Student: The target is [ribosomal protein bS18]-alanine N-acetyltransferase, from a Pseudomonadota bacterium.
Target sequence: MREHDIPSVVAIERRCYDFPWSVAVFSDCLCVGYCCWTIFQSSDMAGYGIMTVAAQECHILNICVDLEFRRQGYAGTLLDRLLESAASNCAKTAYLEVRPSNRAALKLYIGAGFTQKSARPRYYPAQNGREDALVLRKQIGRQ
Starting binder sequence: NKDEAYDRLMKLINTAIGDPKNFEKRAKVAVRAMIDNLGIDFDEFVEIFGENIKDFKEEFKKVYEKVIAE

This is the structural model for those sequences.
Amino acid sequence: MREHDIPSVVAIERRCYDFPWSVAVFSDCLCVGYCCWTIFQSSDMAGYGIMTVAAQECHILNICVDLEFRRQGYAGTLLDRLLESAASNCAKTAYLEVRPSNRAALKLYIGAGFTQKSARPRYYPAQNGREDALVLRKQIGRQ
Amino acid sequence: NKDEAYDRLMKLINTAIGDPKNFEKRAKVAVRAMIDNLGIDFDEFVEIFGENIKDFKEEFKKVYEKVIAE
Repeated sequence: MREHDIPSVVAIERRCYDFPWSVAVFSDCLCVGYCCWTIFQSSDMAGYGIMTVAAQECHILNICVDLEFRRQGYAGTLLDRLLESAASNCAKTAYLEVRPSNRAALKLYIGAGFTQKSARPRYYPAQNGREDALVLRKQIGRQ
Repeated sequence: NKDEAYDRLMKLINTAIGDPKNFEKRAKVAVRAMIDNLGIDFDEFVEIFGENIKDFKEEFKKVYEKVIAE
């Protein structure tokens, strides 16, 4: 992802989320050095992903696929590309947190070989109180 | 869906807390998302995320004050 990609990223963002991130937020992500990737079908942006890489770990922040490109494997491909980039930057382990109620994200990550390491009780705020976080982990390497 | 927005902000919060050397610049991303994405002030932020930010409340407050002054 480069600065000139951000208008297209925000267009996808507004179609995918009720509370979309702004141009300023994506610009800040690039400025602070988060690993921000885009995936295209030909010249059309299909989605984006954001992660951090530090201390031999990566942490997946977000994977978003535009509505018209869903169920075509782009989320899985984008995740694989993020993990390849993390491994190239000496990450050995990938982590993320997810709500148990986020079944689509769970299916994506478990299907990609993540396993549950732990749970954090009442970690996430929710409109109806608090929800646990599942901490998922995958070993990644030079492969 | 407000839970989705909370999740996304939580991830930004965690990147800041997890890297104290880069806290200010990373917390700035979280604070912009708080303001622009959720449209909440710092008191609401503490009410919703207070357990998650724990010992970093004053550090987040400093960053918030800088962002709103820009």
Every structure and outcome we discuss is computed by a structure prediction model; none has been checked by experiment. The first step is R26→M, in the binder's helix 2. Gain, loss or no change in predicted binding?

Tutor: No change predicted, so the starting design stays the reference. The binder's R26 lies against the target's Y34. M26 keeps that contact and adds V32. The positive charge had no acidic partner here, which may be why losing it costs nothing.

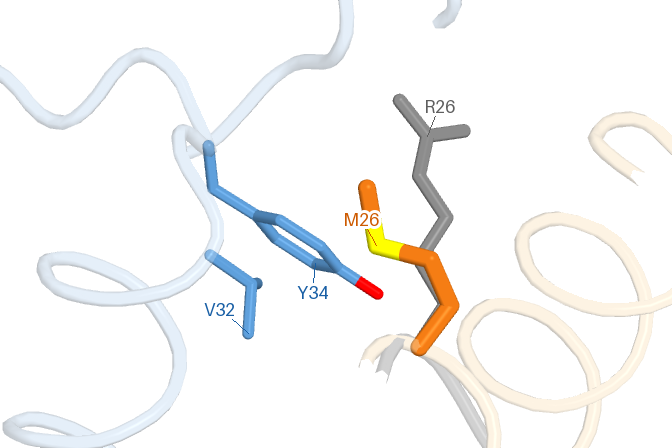
Close-up of R26→M on the binder, old side chain gray and new one orange, with target residues V32 and Y34 in blue. Dashes in these pictures mark polar contacts in a single prediction; the text goes by what most predictions agree on, which may be fewer bonds.

Student: Next is E51→N, in the binder's helix 3. Relative to the reference, would it be expected to raise or lower binding to the target?

Tutor: Neither; predicted binding is about the same, and the reference stands. That is surprising, because E51 forms a salt bridge with the target's R130, while the shorter, neutral N51 hardly meets it. Perhaps that charge pair adds little at this edge of the interface.

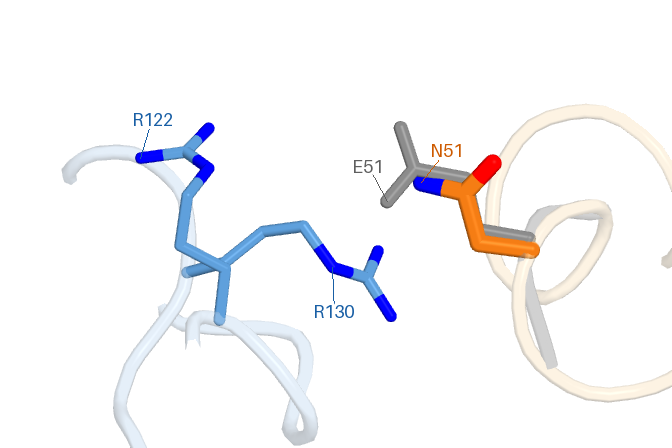
Close-up of E51→N on the binder, with target residues R122 and R130.

Student: Now R8→Q, in the binder's helix 1. I was wondering whether you might tell me if this change makes it a weaker binder, as predicted.

Tutor: Yes, much weaker by prediction, so the reference keeps R8. In the reference, R8 forms a salt bridge with the target's E13, bonds to Y48, and lies against Y17 and W21. Q8 keeps only W21. Q is polar but uncharged, so the likely cost is the lost pairing with E13.

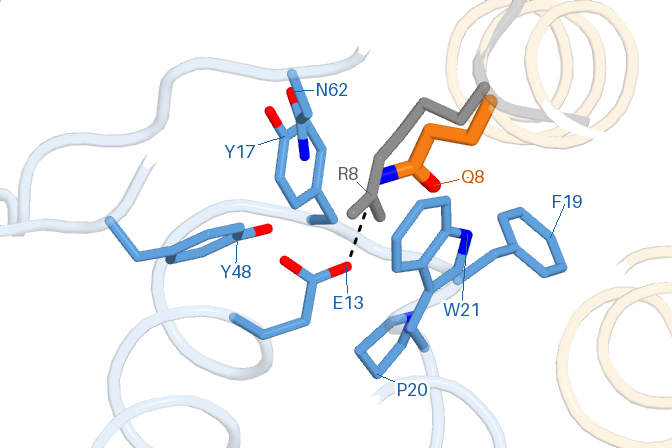
Close-up of R8→Q on the binder, with target residues E13, Y17, F19, P20, W21, Y48 and N62.

Student: The same position again, this time R8→D. Predicted gain, loss or no change?

Tutor: Loss, and again a large one in the predictions. The reference is unchanged. D8 still touches W21, but its negative charge now sits close to the target's E13, which is also negative. Repulsion where there had been attraction is the probable reason.

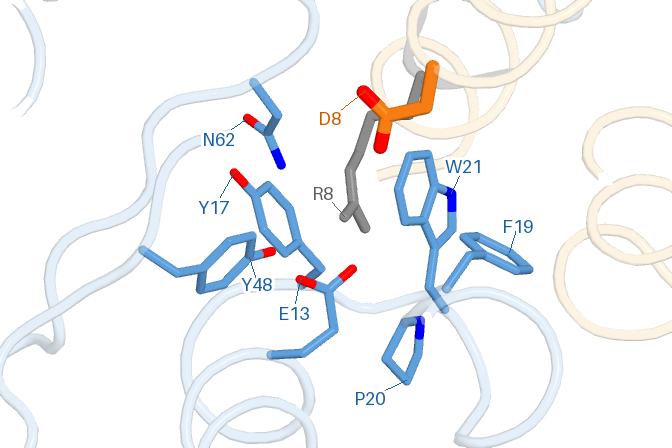
Close-up of R8→D on the binder, with target residues E13, Y17, F19, P20, W21, Y48 and N62.

Student: Three mutations together: D3→N in helix 1, R26→K in helix 2 and I48→M in helix 3. Would they be expected to raise or lower binding relative to the reference?

Tutor: Neither; the model puts the trio level with the reference, which stays. D3 hydrogen-bonds to the target's R99 through its backbone and to the backbone of Q127 through its side chain. N3 loses both and only rests against R99. K26 still meets Y34. M48 gives up I48's contact with P125 but keeps a backbone hydrogen bond to R130. The contacts alone would have suggested some cost, and they don't explain why none appears.

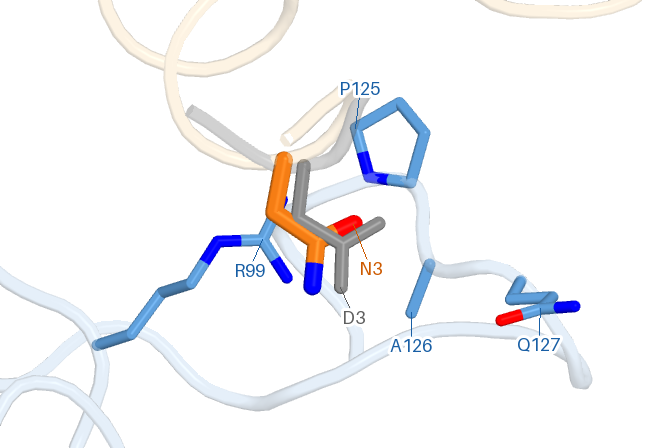
Close-up of D3→N on the binder, with target residues R99, P125, A126 and Q127.

Student: T15→V, in the binder's helix 1, swaps a hydroxyl for a methyl. Does it make a weaker binder, in the predictions?

Tutor: Not weaker; stronger, in fact, as modelled, so V15 joins the reference. T15 had a hydrogen bond to the target's Y34 and contacts with T52 and L61. V15 gives up the bond and keeps T52 and L61. A fully nonpolar side chain probably suits the greasy surface of L61 better.

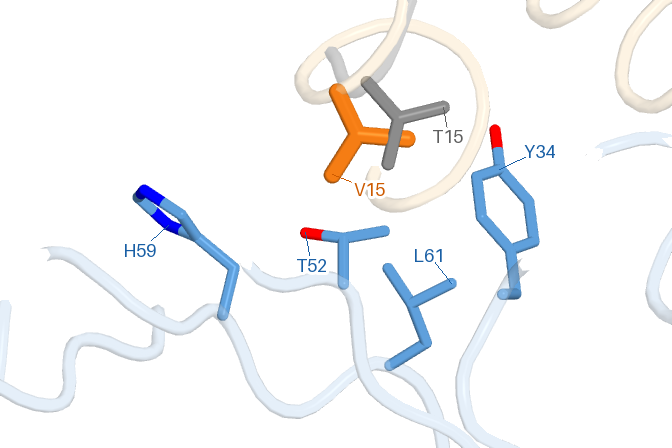
Close-up of T15→V on the binder, with target residues Y34, T52, H59 and L61.

Student: With V15 in place, the next mutation is I48→Q, in helix 3. Predicted gain, loss or no change?

Tutor: Gain, by prediction, and Q48 enters the reference. The contacts don't account for it: I48 lies against the target's P125, whereas Q48 holds no lasting contact with the target, and its neighbor F49 loses P125 as well.

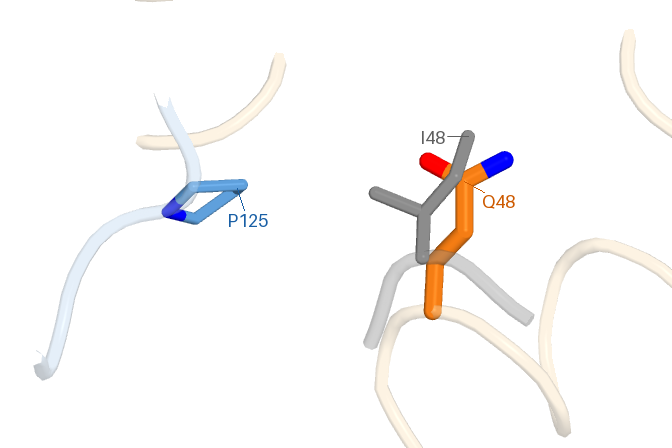
Close-up of I48→Q on the binder, with target residue P125.

Student: D3→V + R8→T, both in helix 1. Relative to the new reference, should predicted binding rise or fall?

Tutor: Fall, and by a large margin in the model, so neither is kept. V3 still rests against the target's R99, as D3 did. T8 keeps W21 but loses the E13 salt bridge, the Y17 contact and a hydrogen bond to the backbone of F19. The pair was not separated, but the uncharged T8 resembles Q8, which failed alone, so position 8 is the likelier culprit.

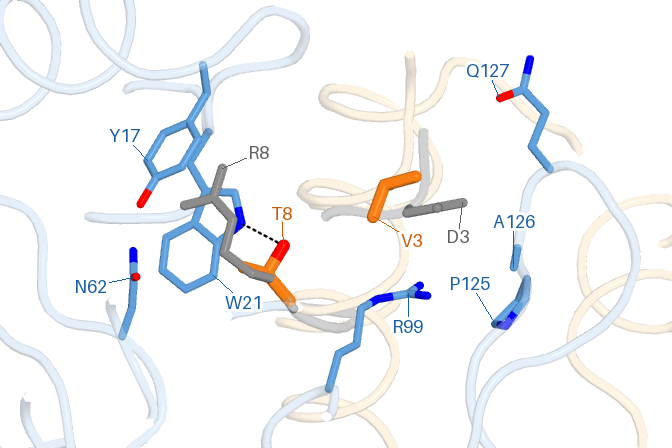
Close-up of R8→T and D3→V on the binder, with target residues Y17, W21, N62, R99, P125, A126 and Q127.

Student: Another helix 1 set: E4→D + Y6→W + R8→P. Do these make it a weaker binder, as computed?

Tutor: Yes, far weaker by prediction; the reference holds. D4 still touches the target's Y17 but brings its negative charge near D18. W6 keeps Y6's contact with P125. P8 retains only W21, so the salt bridge to E13 is gone once more. That loss is the most probable cause, though the three were never tested apart.

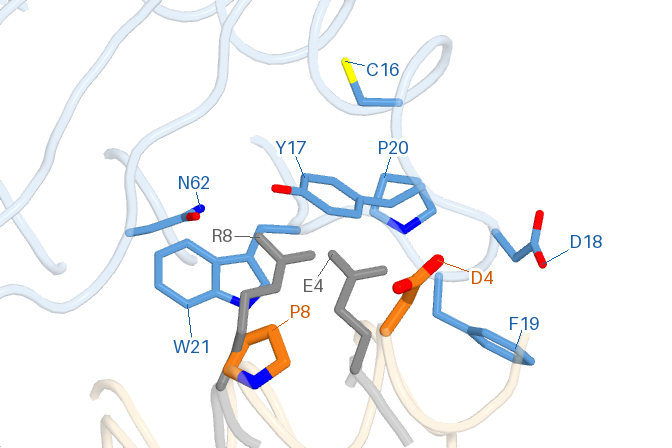
Close-up of R8→P and E4→D on the binder, with target residues C16, Y17, D18, F19, P20, W21 and N62.

Student: Y6→N + D7→A in helix 1, with D36→A in helix 2. Gain, loss or no change predicted?

Tutor: Loss, a clear one in the predictions, and the reference stays. N6 still meets the target's P125. A7 touches R99 and Y124 as D7 did, but without the salt bridge to R99. A36 loses D36's hydrogen bond to S22. Two polar links vanish together, which may explain the loss, but we can't say which matters more.

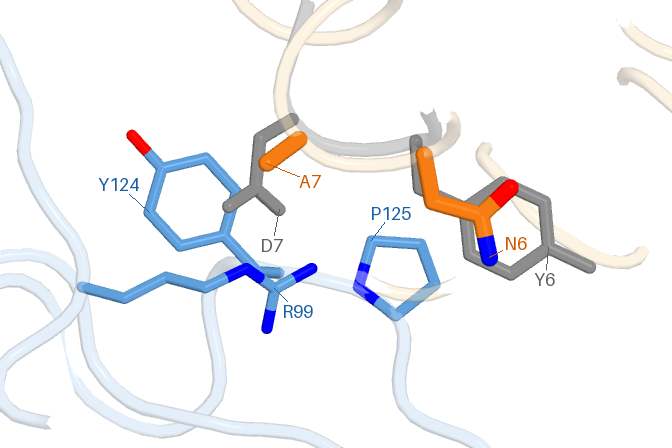
Close-up of D7→A and Y6→N on the binder, with target residues R99, Y124 and P125.

Student: K28→R, in helix 2, keeps the positive charge. Is it expected to raise or lower binding against the reference?

Tutor: Neither; predicted binding stays about the same, and so does the reference. K28 is only marginally in contact with the target's D28, while R28 forms a salt bridge with it. Since the binder's R32 already pairs with D28, a second positive partner may be redundant.

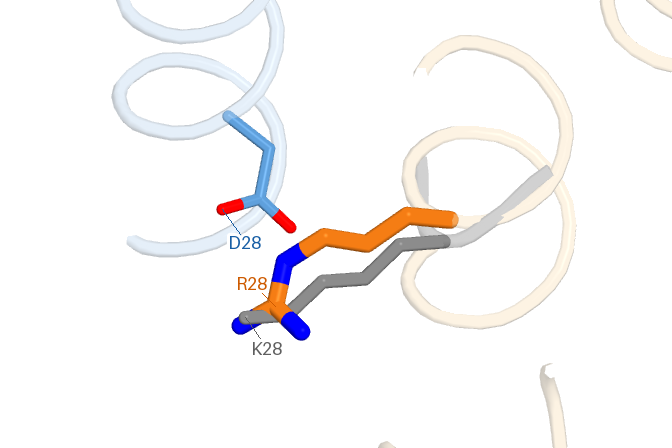
Close-up of K28→R on the binder, with target residue D28.

Student: D3→A + A5→V in helix 1, and V29→A in helix 2. Would you tell me if that makes a weaker binder, by prediction?

Tutor: Yes, much weaker in the model, and the reference is kept. A3 still touches the target's R99, and V5 still touches F19. The visible change is at 29: V29 lies against D28, V32 and Y34, and the smaller A29 nearly loses its hold. Lost nonpolar bulk there is a plausible cause, but not an isolated one.

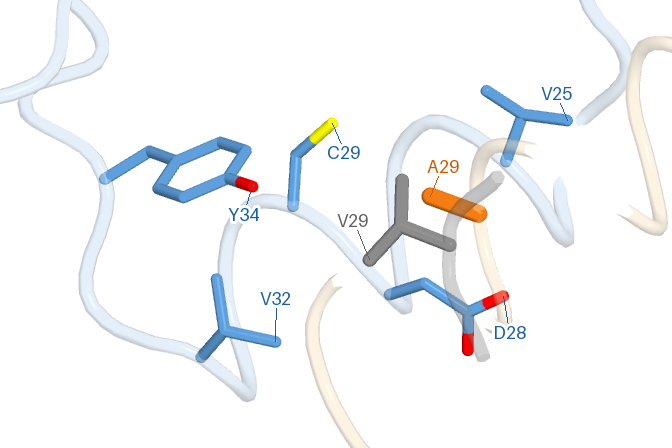
Close-up of V29→A on the binder, with target residues V25, D28, C29, V32 and Y34.

Student: N1→G at the N-terminal loop, N37→S in helix 2, and Q48→I, which restores the starting residue in helix 3. Predicted gain, loss or no change?

Tutor: Gain, as predicted, and all three enter the reference. G1 makes a backbone hydrogen bond to the target's D18, where N1 had only slight contact. S37 keeps N37's hydrogen bonds to the backbone of F19 and P20 but drops its packing on F19 and W21. I48 meets P125 again. The credit can't be divided, particularly as I48→Q also scored as a gain earlier.

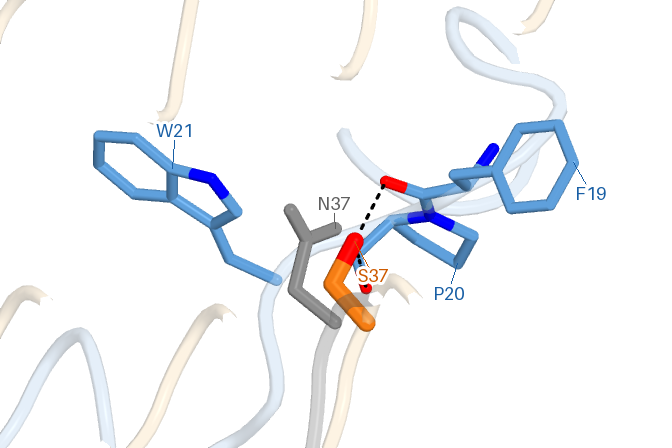
Close-up of N37→S on the binder, with target residues F19, P20 and W21.

Student: V29→I, in helix 2, adds one carbon. Up or down in expected binding, relative to the reference?

Tutor: Neither; the prediction is essentially level, so V29 remains. I29 keeps the target's D28 and V32 and adds C29 and Y34. Meanwhile the binder's R32 and A33 lose contacts with V25, and R32 also loses packing against D28. The gains and losses may simply cancel.

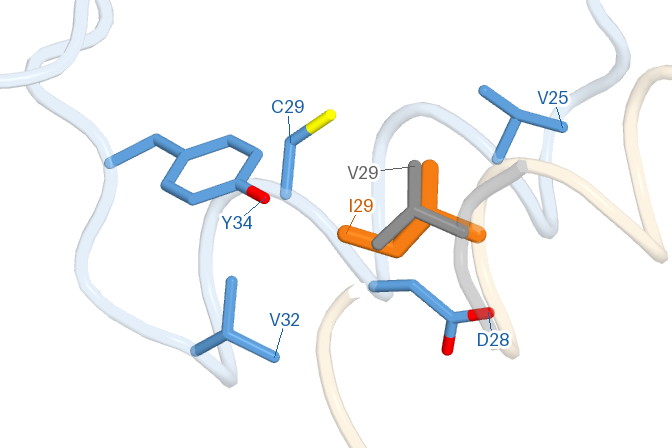
Close-up of V29→I on the binder, with target residues V25, D28, C29, V32 and Y34.

Student: D7→E + V15→P, both in helix 1. Proline often disturbs helices, so is this a weaker binder in the predictions?

Tutor: Not weaker; stronger, as modelled, and both are carried forward. E7 keeps D7's salt bridge with the target's R99 and adds a hydrogen bond to that residue's backbone. P15 keeps T52 and L61 and gains Y34. Both keep the character of the residue they replace, acidic and nonpolar, which may be why they are accepted. Their shares of the gain are unknown.

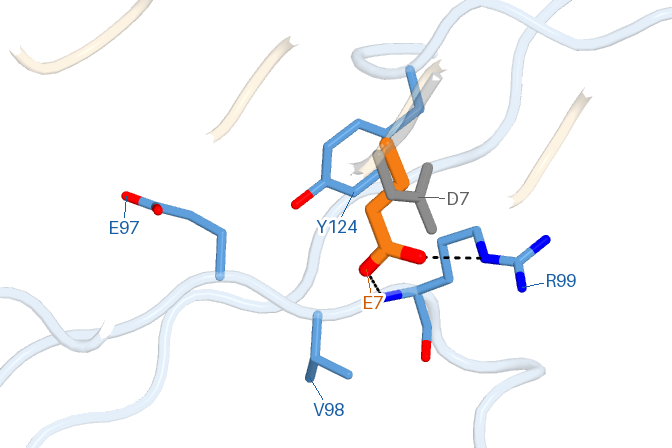
Close-up of D7→E on the binder, with target residues E97, V98, R99 and Y124.

Student: L12→W, in helix 1, is a big increase in size. Gain, loss or no change, by prediction?

Tutor: No change predicted, so L12 stays in the reference. L12 touches the target's W21; W12 reaches W21, V25, C29, Y34, I50 and L61. Yet R8 loses its bond to Y48, and V29 and A33 lose contacts too, which may offset the larger aromatic surface.

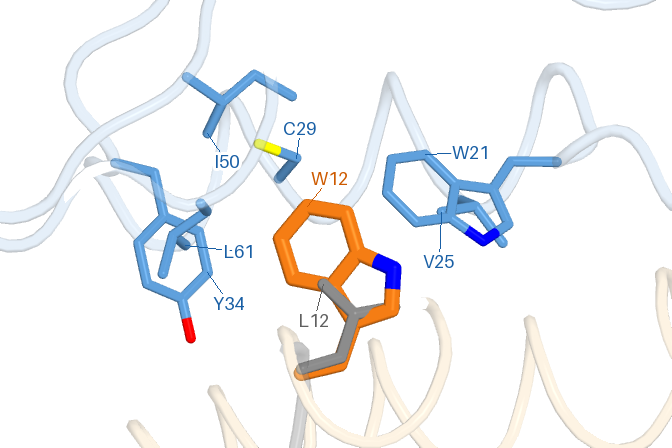
Close-up of L12→W on the binder, with target residues W21, V25, C29, Y34, I50 and L61.

Student: Which design is best overall, then?

Tutor: The one carrying E7 and P15, predicted to bind far better than the start. It differs from the start by N1→G, D7→E, T15→P and N37→S.
Final binder sequence: GKDEAYERLMKLINPAIGDPKNFEKRAKVAVRAMIDSLGIDFDEFVEIFGENIKDFKEEFKKVYEKVIAE

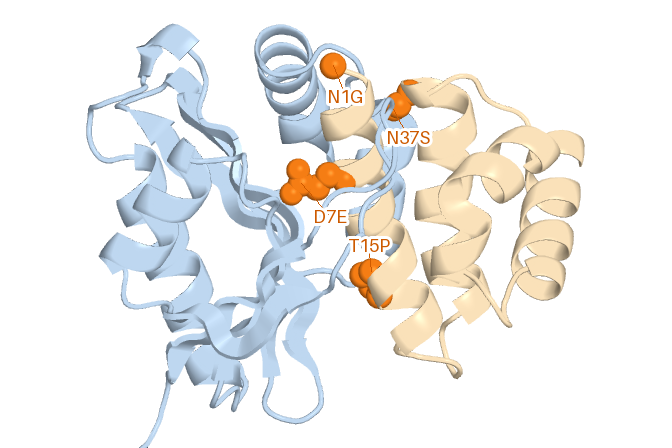
The whole final complex, target in pale blue and binder in pale orange, with the side chains that differ from the start as orange spheres.

Student: What does this target want from a binder?

Tutor: Above all, the predictions favor arginine at binder position 8, facing the target's E13, Y17 and W21. Q and D each fail badly alone, and T and P fail in combinations, so avoid neutral or acidic residues there.

At position 15, beside T52 and L61, they favor a nonpolar side chain: V beats T on its own, and P does well alongside D7→E. Position 7 faces R99 and appears to want an acid, since E sits in a winning pair and A in a losing trio. D36, which bonds to S22, was lost in that same trio, so keeping it is the cautious choice.

At position 29, V and I perform alike near D28 and V32; A appears only in a badly losing trio, so keep some nonpolar bulk.

Other positions look forgiving. M at 26, N at 51, R at 28 and W at 12 each leave predicted binding about level, so extra contacts, or even an extra salt bridge, don't guarantee a gain. Position 48 remains unsettled: Q replacing I scores as a gain, and so does the trio that brings I back.